# Shaping a nanobody against a Bdellovibrionales Nif11 protein

The target is a Nif11 domain-containing protein from a Bdellovibrionales bacterium, possibly just one domain of it.

Target sequence: MESQSQEQNLSPSPFAVQDFYSELATRVSGYNAKLILDMALIEVGFDFTEVSAEEKKLNCDEAKNLCLELIKQGGPAFQVGKNLYHQIQ

Starting nanobody: QVQLQESGGGLVQAGGSLRLSCAASGRTDSIKSMGWFRQAPGKEREFVAAIRWSGDRTNYADSVKGRFTISRDNAKNTVYLQMNSLKPEDTAVYYCAALARTYDGSYEPYWGQGTQVTVSS

In silico complex, binder last:
């Protein structure tokens, strides 16, 4: 059953939400990084703000979906999404 | 380019209510989402509430859930933050924020100037 990618991958990824913030903040101001990240989390339907968001560990599907949203945004977010996506597998 | 203008801040007693407004102008058809962040003295700016520009999804920080409501008036390019049951810990500068598409198709953040909310006990 090493089969289709339609199964969810709930395995831990190497990333917490804080790691995405840190990568964005190397490219834009901390305030802009927070805005970009929080809006991307909302767009993918992930409600990290109801738990300790910065320490929230992401499973692989969550991390991939967040990366894909950042890639769609373009600009500095594109580079963060692209770079971190490659590290999930 | 998008410009954001907040209004509605002020001094209010604990348990009271305020309504913040944020009017967007400029290339408002480029807006993907808008929201509110706040920054208390000595603390980092934190998420409060957001709404997708389509108006079909909202999200709130845990600390304000059930007390604050974000809404949008499509005809006026304005979002509102209705703040009820206010507590002293809600004291902060409240910033309107937007994520909007630039000419080259990428999205960039935009911030308002901020409006002070002070909740006295």
């Amino acid at each position: 059953m090493e089969s289709q990618s339609q199964e969810q991958n709930l395995s831990p990824s190497p990333f917490a939400v804080q790691d995405f913030y840190s990568e964005l903040a190397t490219r834009v101001s901390g305030y802009n990084a927070k805005l970009i990240l929080d809006m991307a989390l909302i767009e993918v339907g992930f409600d990290f703000t109801e738990v300790s968001a910065e320490e929230k560990k992401l499973n692989c599907d969550e991390a991939k979906n967040l990366c894909l949203e950042l890639i769609k945004q373009g600009g500095p977010a594109f580079q963060v999404g692209k770079n971190l996506y490659h590290q999930i597998q | 380019q998008v410009q954001l203008q907040e209004s509605g801040g002020g001094l209010v007693q604990a348990g009271g209510s305020l309504r913040l407004s944020c009017a967007a102008s400029g290339r408002t058809d480029s807006i993907k989402s808008m929201g509110w962040f706040r920054q208390a003295p000595g603390k980092e700016r934190e998420f409060v509430a957001a709404i997708r520009w389509s108006g079909d999804r909202t999200n709130y920080a845990d600390s304000v859930k059930g007390r604050f409501t974000i809404s949008r008036d499509n005809a006026k390019n304005t979002v509102y933050l209705q703040m009820n049951s206010l507590k002293p810990e809600d004291t902060a500068v409240y910033y309107c924020a937007a994520l909007a598409r630039t000419y080259d198709g990428s999205y960039e953040p935009y911030w308002g100037q901020g409006t002070q909310v002070t909740v006295s006990s």

The site is mostly helical, running from target Y31 through L35 and M39 to E43, with E69, K72 and Q73 on another helix. Loops add G45, G74 and G75. Numbering is sequential along each chain and follows no antibody scheme.

Structures and outcomes alike are computed rather than measured, with each effect judged by comparing predicted interfaces. Every candidate changes the nanobody and is compared with the parent sequence, the best design so far, replacing it only by coming out ahead.

## The binding loops and the helical face

What happens with L to T at position 99 and Y to S at position 110, both in CDR3?

Prediction: The modelled interface deteriorates sharply. In the parent sequence, L99 rests against target L35 and M39, while Y110 only grazes L35. The candidate has no reliable placement on the target. Putting small polar side chains beside a hydrophobic patch may be the trouble, but the two effects cannot be separated.

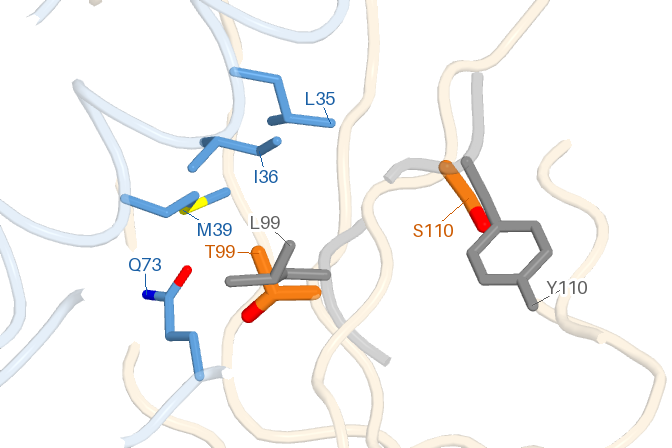
L to T at position 99 and Y to S at position 110 near target L35 and M39, with old side chains gray, new ones orange and target residues blue. In every panel, a dashed line is a polar contact in that particular model; only those that persist from model to model count as bonds in the text.

How does R to K at position 57 in CDR2 fare alongside Y to W at position 107 in CDR3?

Prediction: This candidate comes out far behind. R57 lies against target G45, and Y107 leans on target Q73 while their backbones share a hydrogen bond. Although each change preserves its chemical class, the new complex is too uncertain to interpret. Side-chain shape may matter at either position.

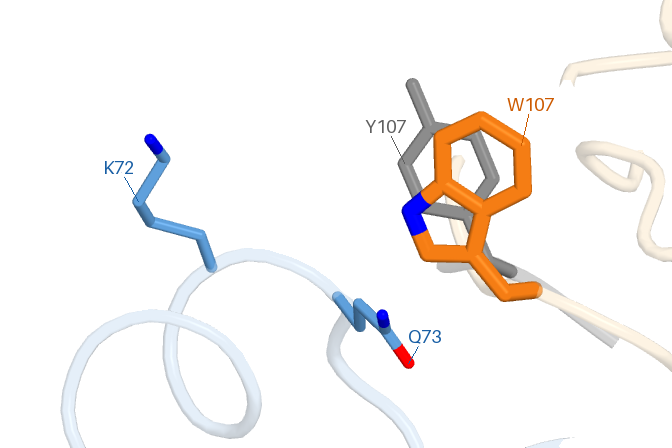
Y to W at position 107, beside target K72 and Q73.

What follows from S to V at position 33 in CDR1?

Prediction: The candidate is inferior by the score. S33 hardly reaches target M39, yet with valine the nanobody cannot be placed with confidence. So faint an original contact does not explain the loss.

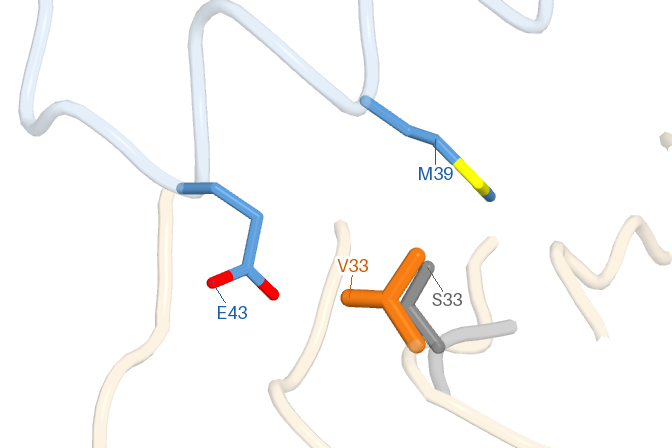
S to V at position 33, near target M39 and E43.

What is the effect of L to M at position 99 in CDR3?

Prediction: The modelled interface improves. Leucine contacts target L35 and M39, whereas methionine contacts I36 and M39. Its longer, unbranched side chain stays hydrophobic and probably adapts better to this helix surface. The candidate becomes the parent sequence.

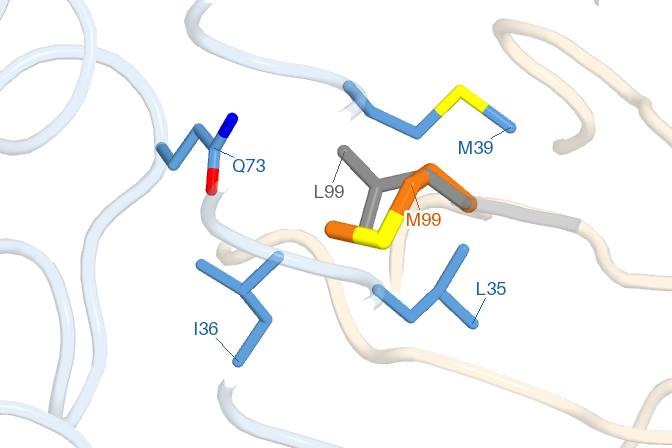
L to M at position 99, with target L35, I36 and M39.

## CDR1 and its neighbours on the target

How does the design respond to K to Y at position 32?

Prediction: It comes out behind. K32 lies against target E43 and forms a salt bridge with E69. Tyrosine keeps the E43 contact and hydrogen bonds to target E43 and K72, but loses the salt bridge. Neutral hydrogen bonds appear to be a poor exchange for a positive charge near these glutamates.

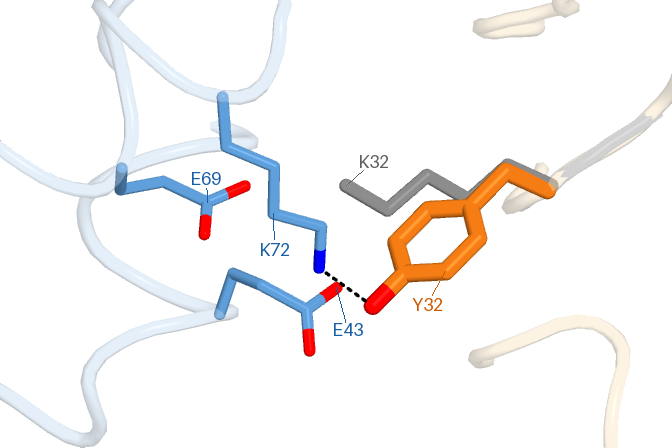
K to Y at position 32, among target E43, E69 and K72.

What about M to G at position 34?

Prediction: The modelled interface deteriorates. Neither residue does more than brush target M39. Elsewhere, nanobody R57 gains contact with target G45, while nanobody F47 and P109 lose target I42 and I36, respectively. This position usually points into a nanobody's core, so glycine may weaken the support beneath the binding surface.

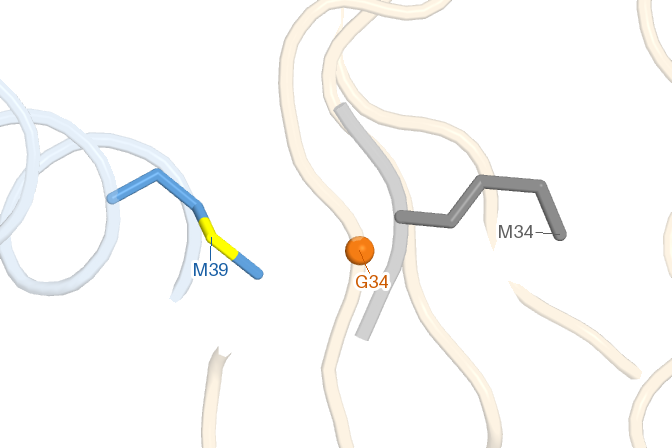
M to G at position 34, near target M39.

## CDR3 along the helix and the glycine loop

What comes of Y to L at position 107 with P to F at position 109?

Prediction: The pair is greatly inferior by the score. In the parent sequence, Y107 holds target Q73 and P109 nestles against target N32, L35 and I36. No dependable arrangement emerges for the candidate. Losing the aromatic ring at 107, or replacing a compact, rigid proline with a bulky residue, could each disturb CDR3.

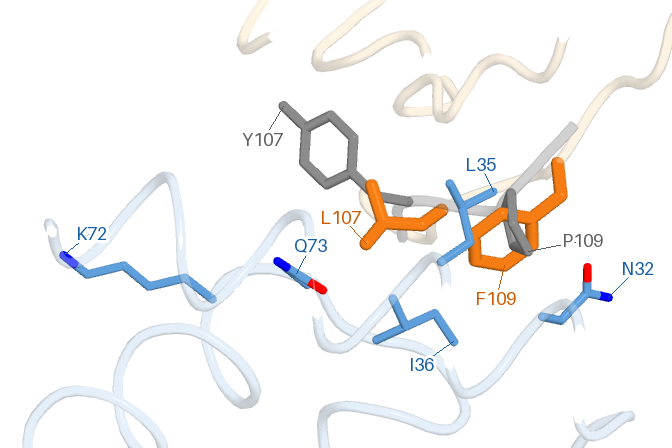
Y to L at position 107 and P to F at position 109, with target N32, L35, I36 and Q73.

Where does Y to G at position 107 leave the design?

Prediction: This change leaves it behind the parent sequence. Glycine retains the backbone hydrogen bond to target Q73 but has no side chain to lay against it. Nanobody K32 also loses its contact with target E43 and its salt bridge to E69. The ring seems to contribute both packing and help in seating the neighbouring loop.

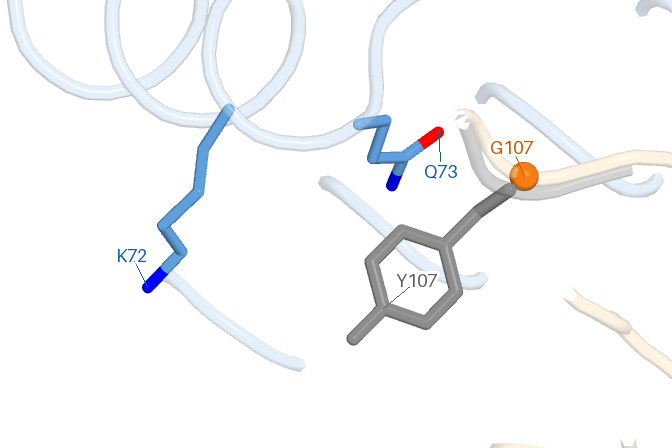
Y to G at position 107, beside target K72 and Q73.

What does S to T at position 106 do?

Prediction: The modelled interface is essentially unchanged. Both residues sit against target G74, and the added methyl group finds no new partner. The parent sequence keeps its serine.

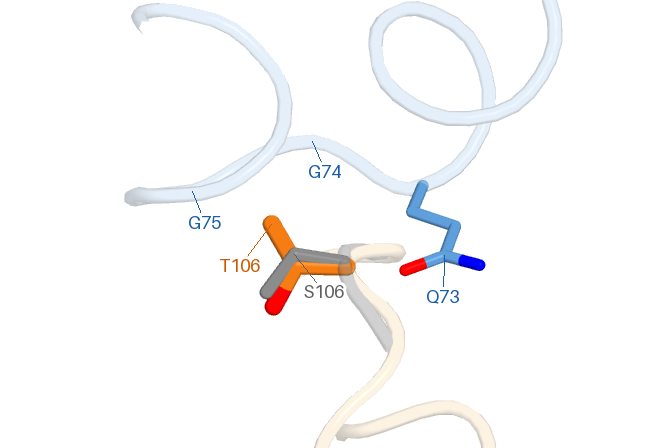
S to T at position 106, by target Q73, G74 and G75.

How do K to R at position 32 in CDR1 and P to W at position 109 perform together?

Prediction: They come out well behind, by a large margin. The parent sequence uses K32 at target E43 and E69, and P109 at target N32, L35 and I36, but the candidate's position is unresolved. Arginine preserves the charge, while tryptophan greatly enlarges the proline site. That makes tryptophan the likelier cause, though this pair cannot prove it.

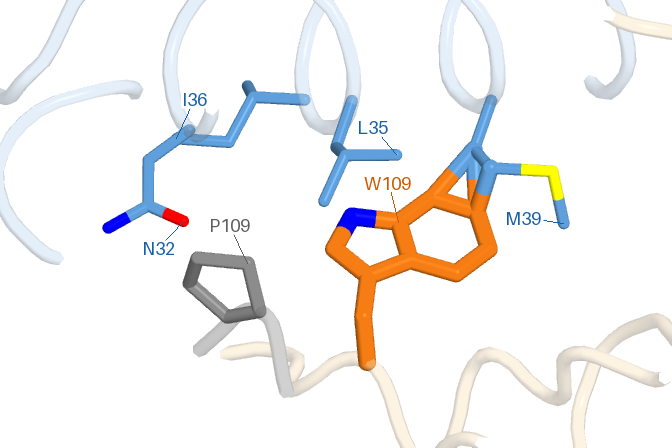
P to W at position 109, facing target N32, L35 and I36.

What results from A to T at position 98 with S to D at position 106?

Prediction: The candidate is superior by the score and becomes the parent sequence. Position 98 remains marginal to target L35. D106 keeps the contact with target G74 and adds a hydrogen bond to the G75 backbone, which is easy to approach because glycine has no side chain.

Nanobody R57 also gains contact with target G45, and nanobody N59 bonds to the target F46 backbone. Meanwhile, nanobody K32, F47 and P109 lose their packing against target E43, I42 and I36, respectively. The aspartate's bond is a plausible contributor, but the credit belongs to the pair.

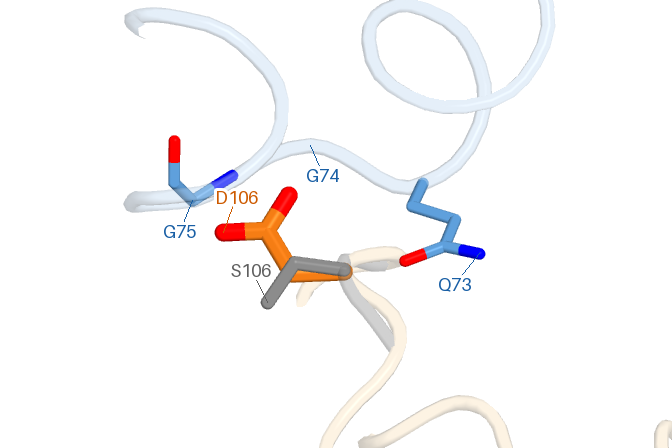
S to D at position 106, alongside target G74 and G75.

What happens with T to F at position 98 and Y to H at position 107?

Prediction: The modelled interface deteriorates severely. F98 still only skims target L35. H107 preserves the tyrosine's contacts with target Q73 and adds a hydrogen bond to its backbone. Nanobody D106 reaches target G75 and K32 regains target E43, but K32 also nears the like-charged target K72, and nanobody M99 loses its contact with target L35. These shifts may outweigh the added bond, although neither change is isolated.

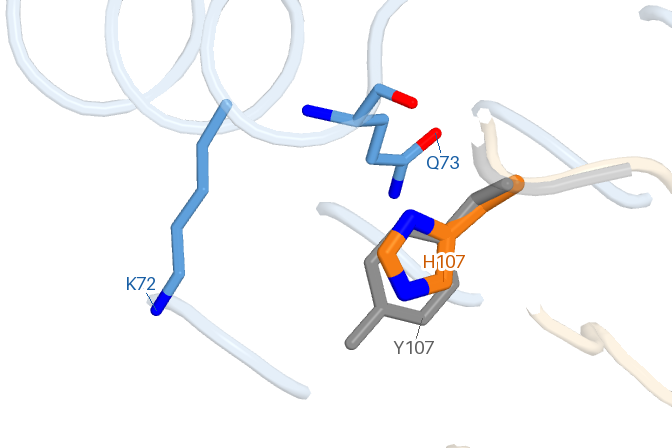
Y to H at position 107, next to target K72 and Q73.

How does T to S at position 98 fare with D to F at position 106?

Prediction: This combination comes out behind. S98 scarcely meets target L35, like the threonine it replaces. F106 covers target G74 and G75, and nanobody P109 regains target I36, but the hydrogen bond to the G75 backbone disappears. The loop may favor a polar partner over extra coverage, though position 98 could also contribute.

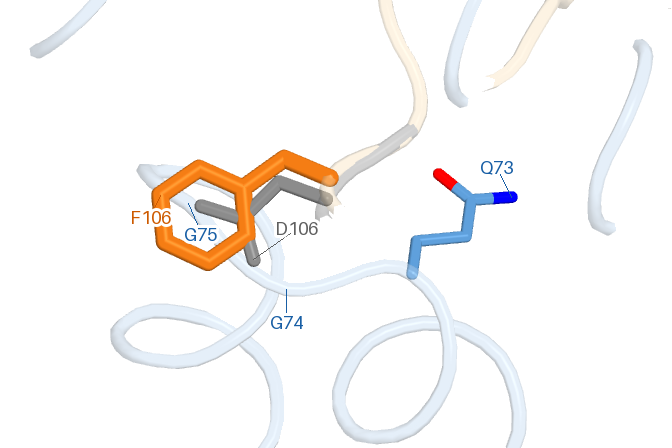
D to F at position 106, against target G74 and G75.

## The acidic patch and the contacts around it

What is the effect of K to A at position 32 in CDR1?

Prediction: The candidate is far inferior by the score. In this parent sequence, K32 is only loosely in touch with target E43 and E69. Alanine keeps just a faint contact with E43, and nanobody R52 loses its packing there. The size of the loss suggests that a long, positive side chain matters even without a close salt bridge.

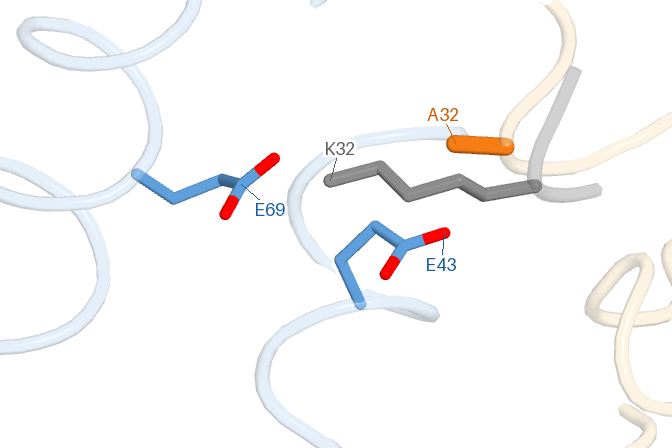
K to A at position 32, near target E43 and E69.

What follows from R to M at position 57 in CDR2 with P to Y at position 109 in CDR3?

Prediction: The design falls far behind. R57 now hydrogen bonds to the target E43 backbone and touches G45, while P109 rests on target N32 and L35. The candidate yields no trustworthy complex. Methionine cannot make arginine's side-chain hydrogen bond, and tyrosine may crowd the helix, so either could be responsible.

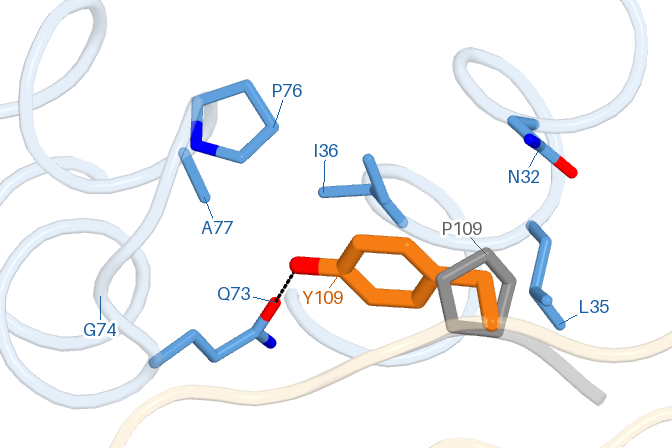
P to Y at position 109, near target N32, L35 and I36.

What comes of K to R at position 32 in CDR1 with Y to I at position 110 in CDR3?

Prediction: The modelled interface improves, and this becomes the parent sequence. Where lysine makes only glancing contacts, R32 settles against target E43 and forms salt bridges with E43 and E69, despite the nearby positive charge of target K72. I110 stays peripheral to target L35. Nanobody R52 and P109 lose contact with target E43 and L35, respectively.

Arginine's broad charged end plausibly suits the paired glutamates, though isoleucine may share the credit. The result also points toward tryptophan at 109 as the problem in the earlier arginine candidate.

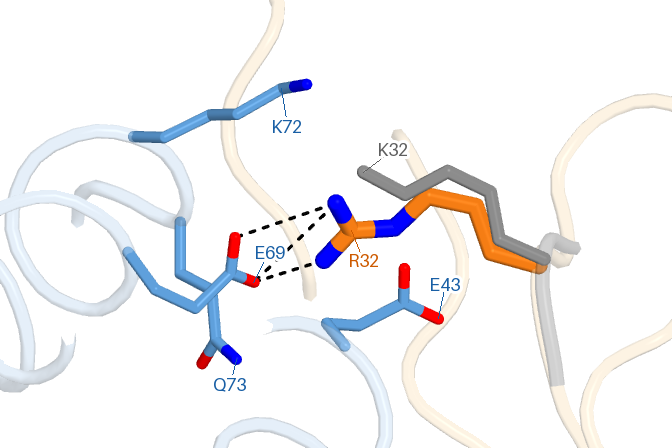
K to R at position 32, among target E43, E69 and K72.

How does the design respond to R to Y at position 32?

Prediction: It is inferior by the score. Tyrosine still touches target E43 but forms no salt bridges. Nanobody S33 gains a hydrogen bond to E43 and R52 regains contact there, while nanobody F37 loses target D38 and M39. Again, positive charge appears to be worth more here than an aromatic ring, even with the repulsion from target K72.

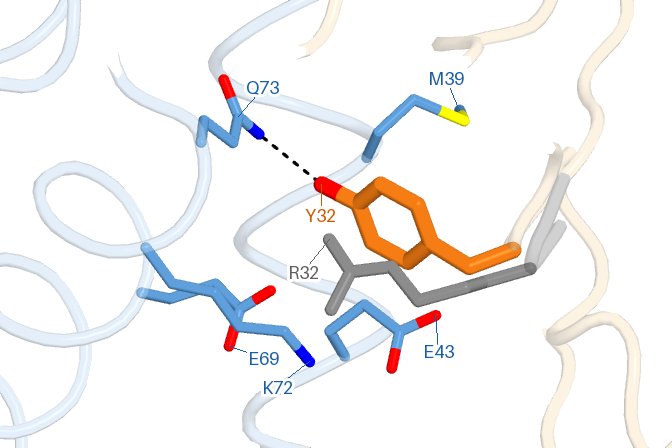
R to Y at position 32, with target E43, E69 and K72.

What does Y to F at position 107 in CDR3 do?

Prediction: The modelled interface holds about level. Phenylalanine preserves both the packing and the backbone hydrogen bond with target Q73, suggesting that the ring matters and the hydroxyl is dispensable. The parent sequence keeps tyrosine.

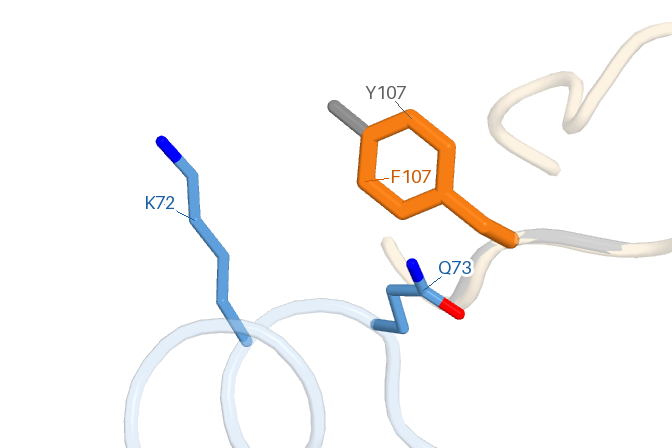
Y to F at position 107, beside target K72 and Q73.

## The whole interface

The best design carries K to R at position 32, A to T at position 98, L to M at position 99, S to D at position 106 and Y to I at position 110. It comes out far ahead of the start in the prediction, with a confidently modelled interface.

Final nanobody: QVQLQESGGGLVQAGGSLRLSCAASGRTDSIRSMGWFRQAPGKEREFVAAIRWSGDRTNYADSVKGRFTISRDNAKNTVYLQMNSLKPEDTAVYYCATMARTYDGDYEPIWGQGTQVTVSS

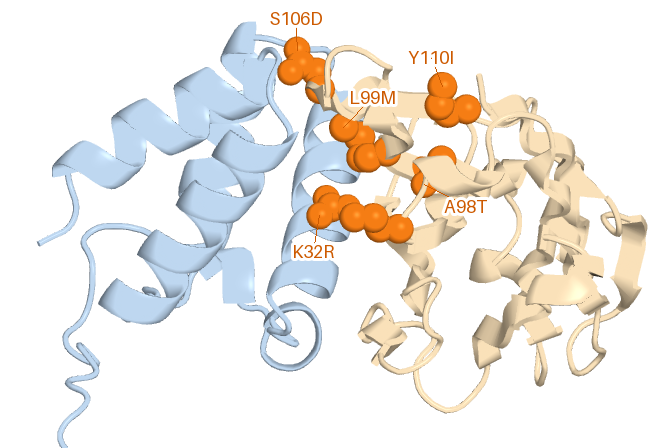
The final complex, with the target pale blue, the nanobody pale orange and side chains that differ from the start as orange spheres.

The predictions favor hydrophobic cover for target L35, I36 and M39, with flexible methionine at nanobody position 99. Nanobody F37, R45, F47, A97 and W111, none of them varied, extend the contact along target Y31 to M39, while nanobody R52 and R57 meet target I42.

Around that core, the predictions favor a long, positive side chain at nanobody position 32 for target E43 and E69, and tyrosine or phenylalanine at 107 against target Q73. Aspartate at 106 appears to suit the exposed backbone of target G75. Both it and arginine at 32 come out ahead only as parts of paired changes.

The changes to avoid, by these predictions, are neutral residues at nanobody position 32, valine at 33, and glycine at 34 or 107. Large aromatic residues in place of P109 and replacements for R57 also look risky, although that evidence comes entirely from pairs.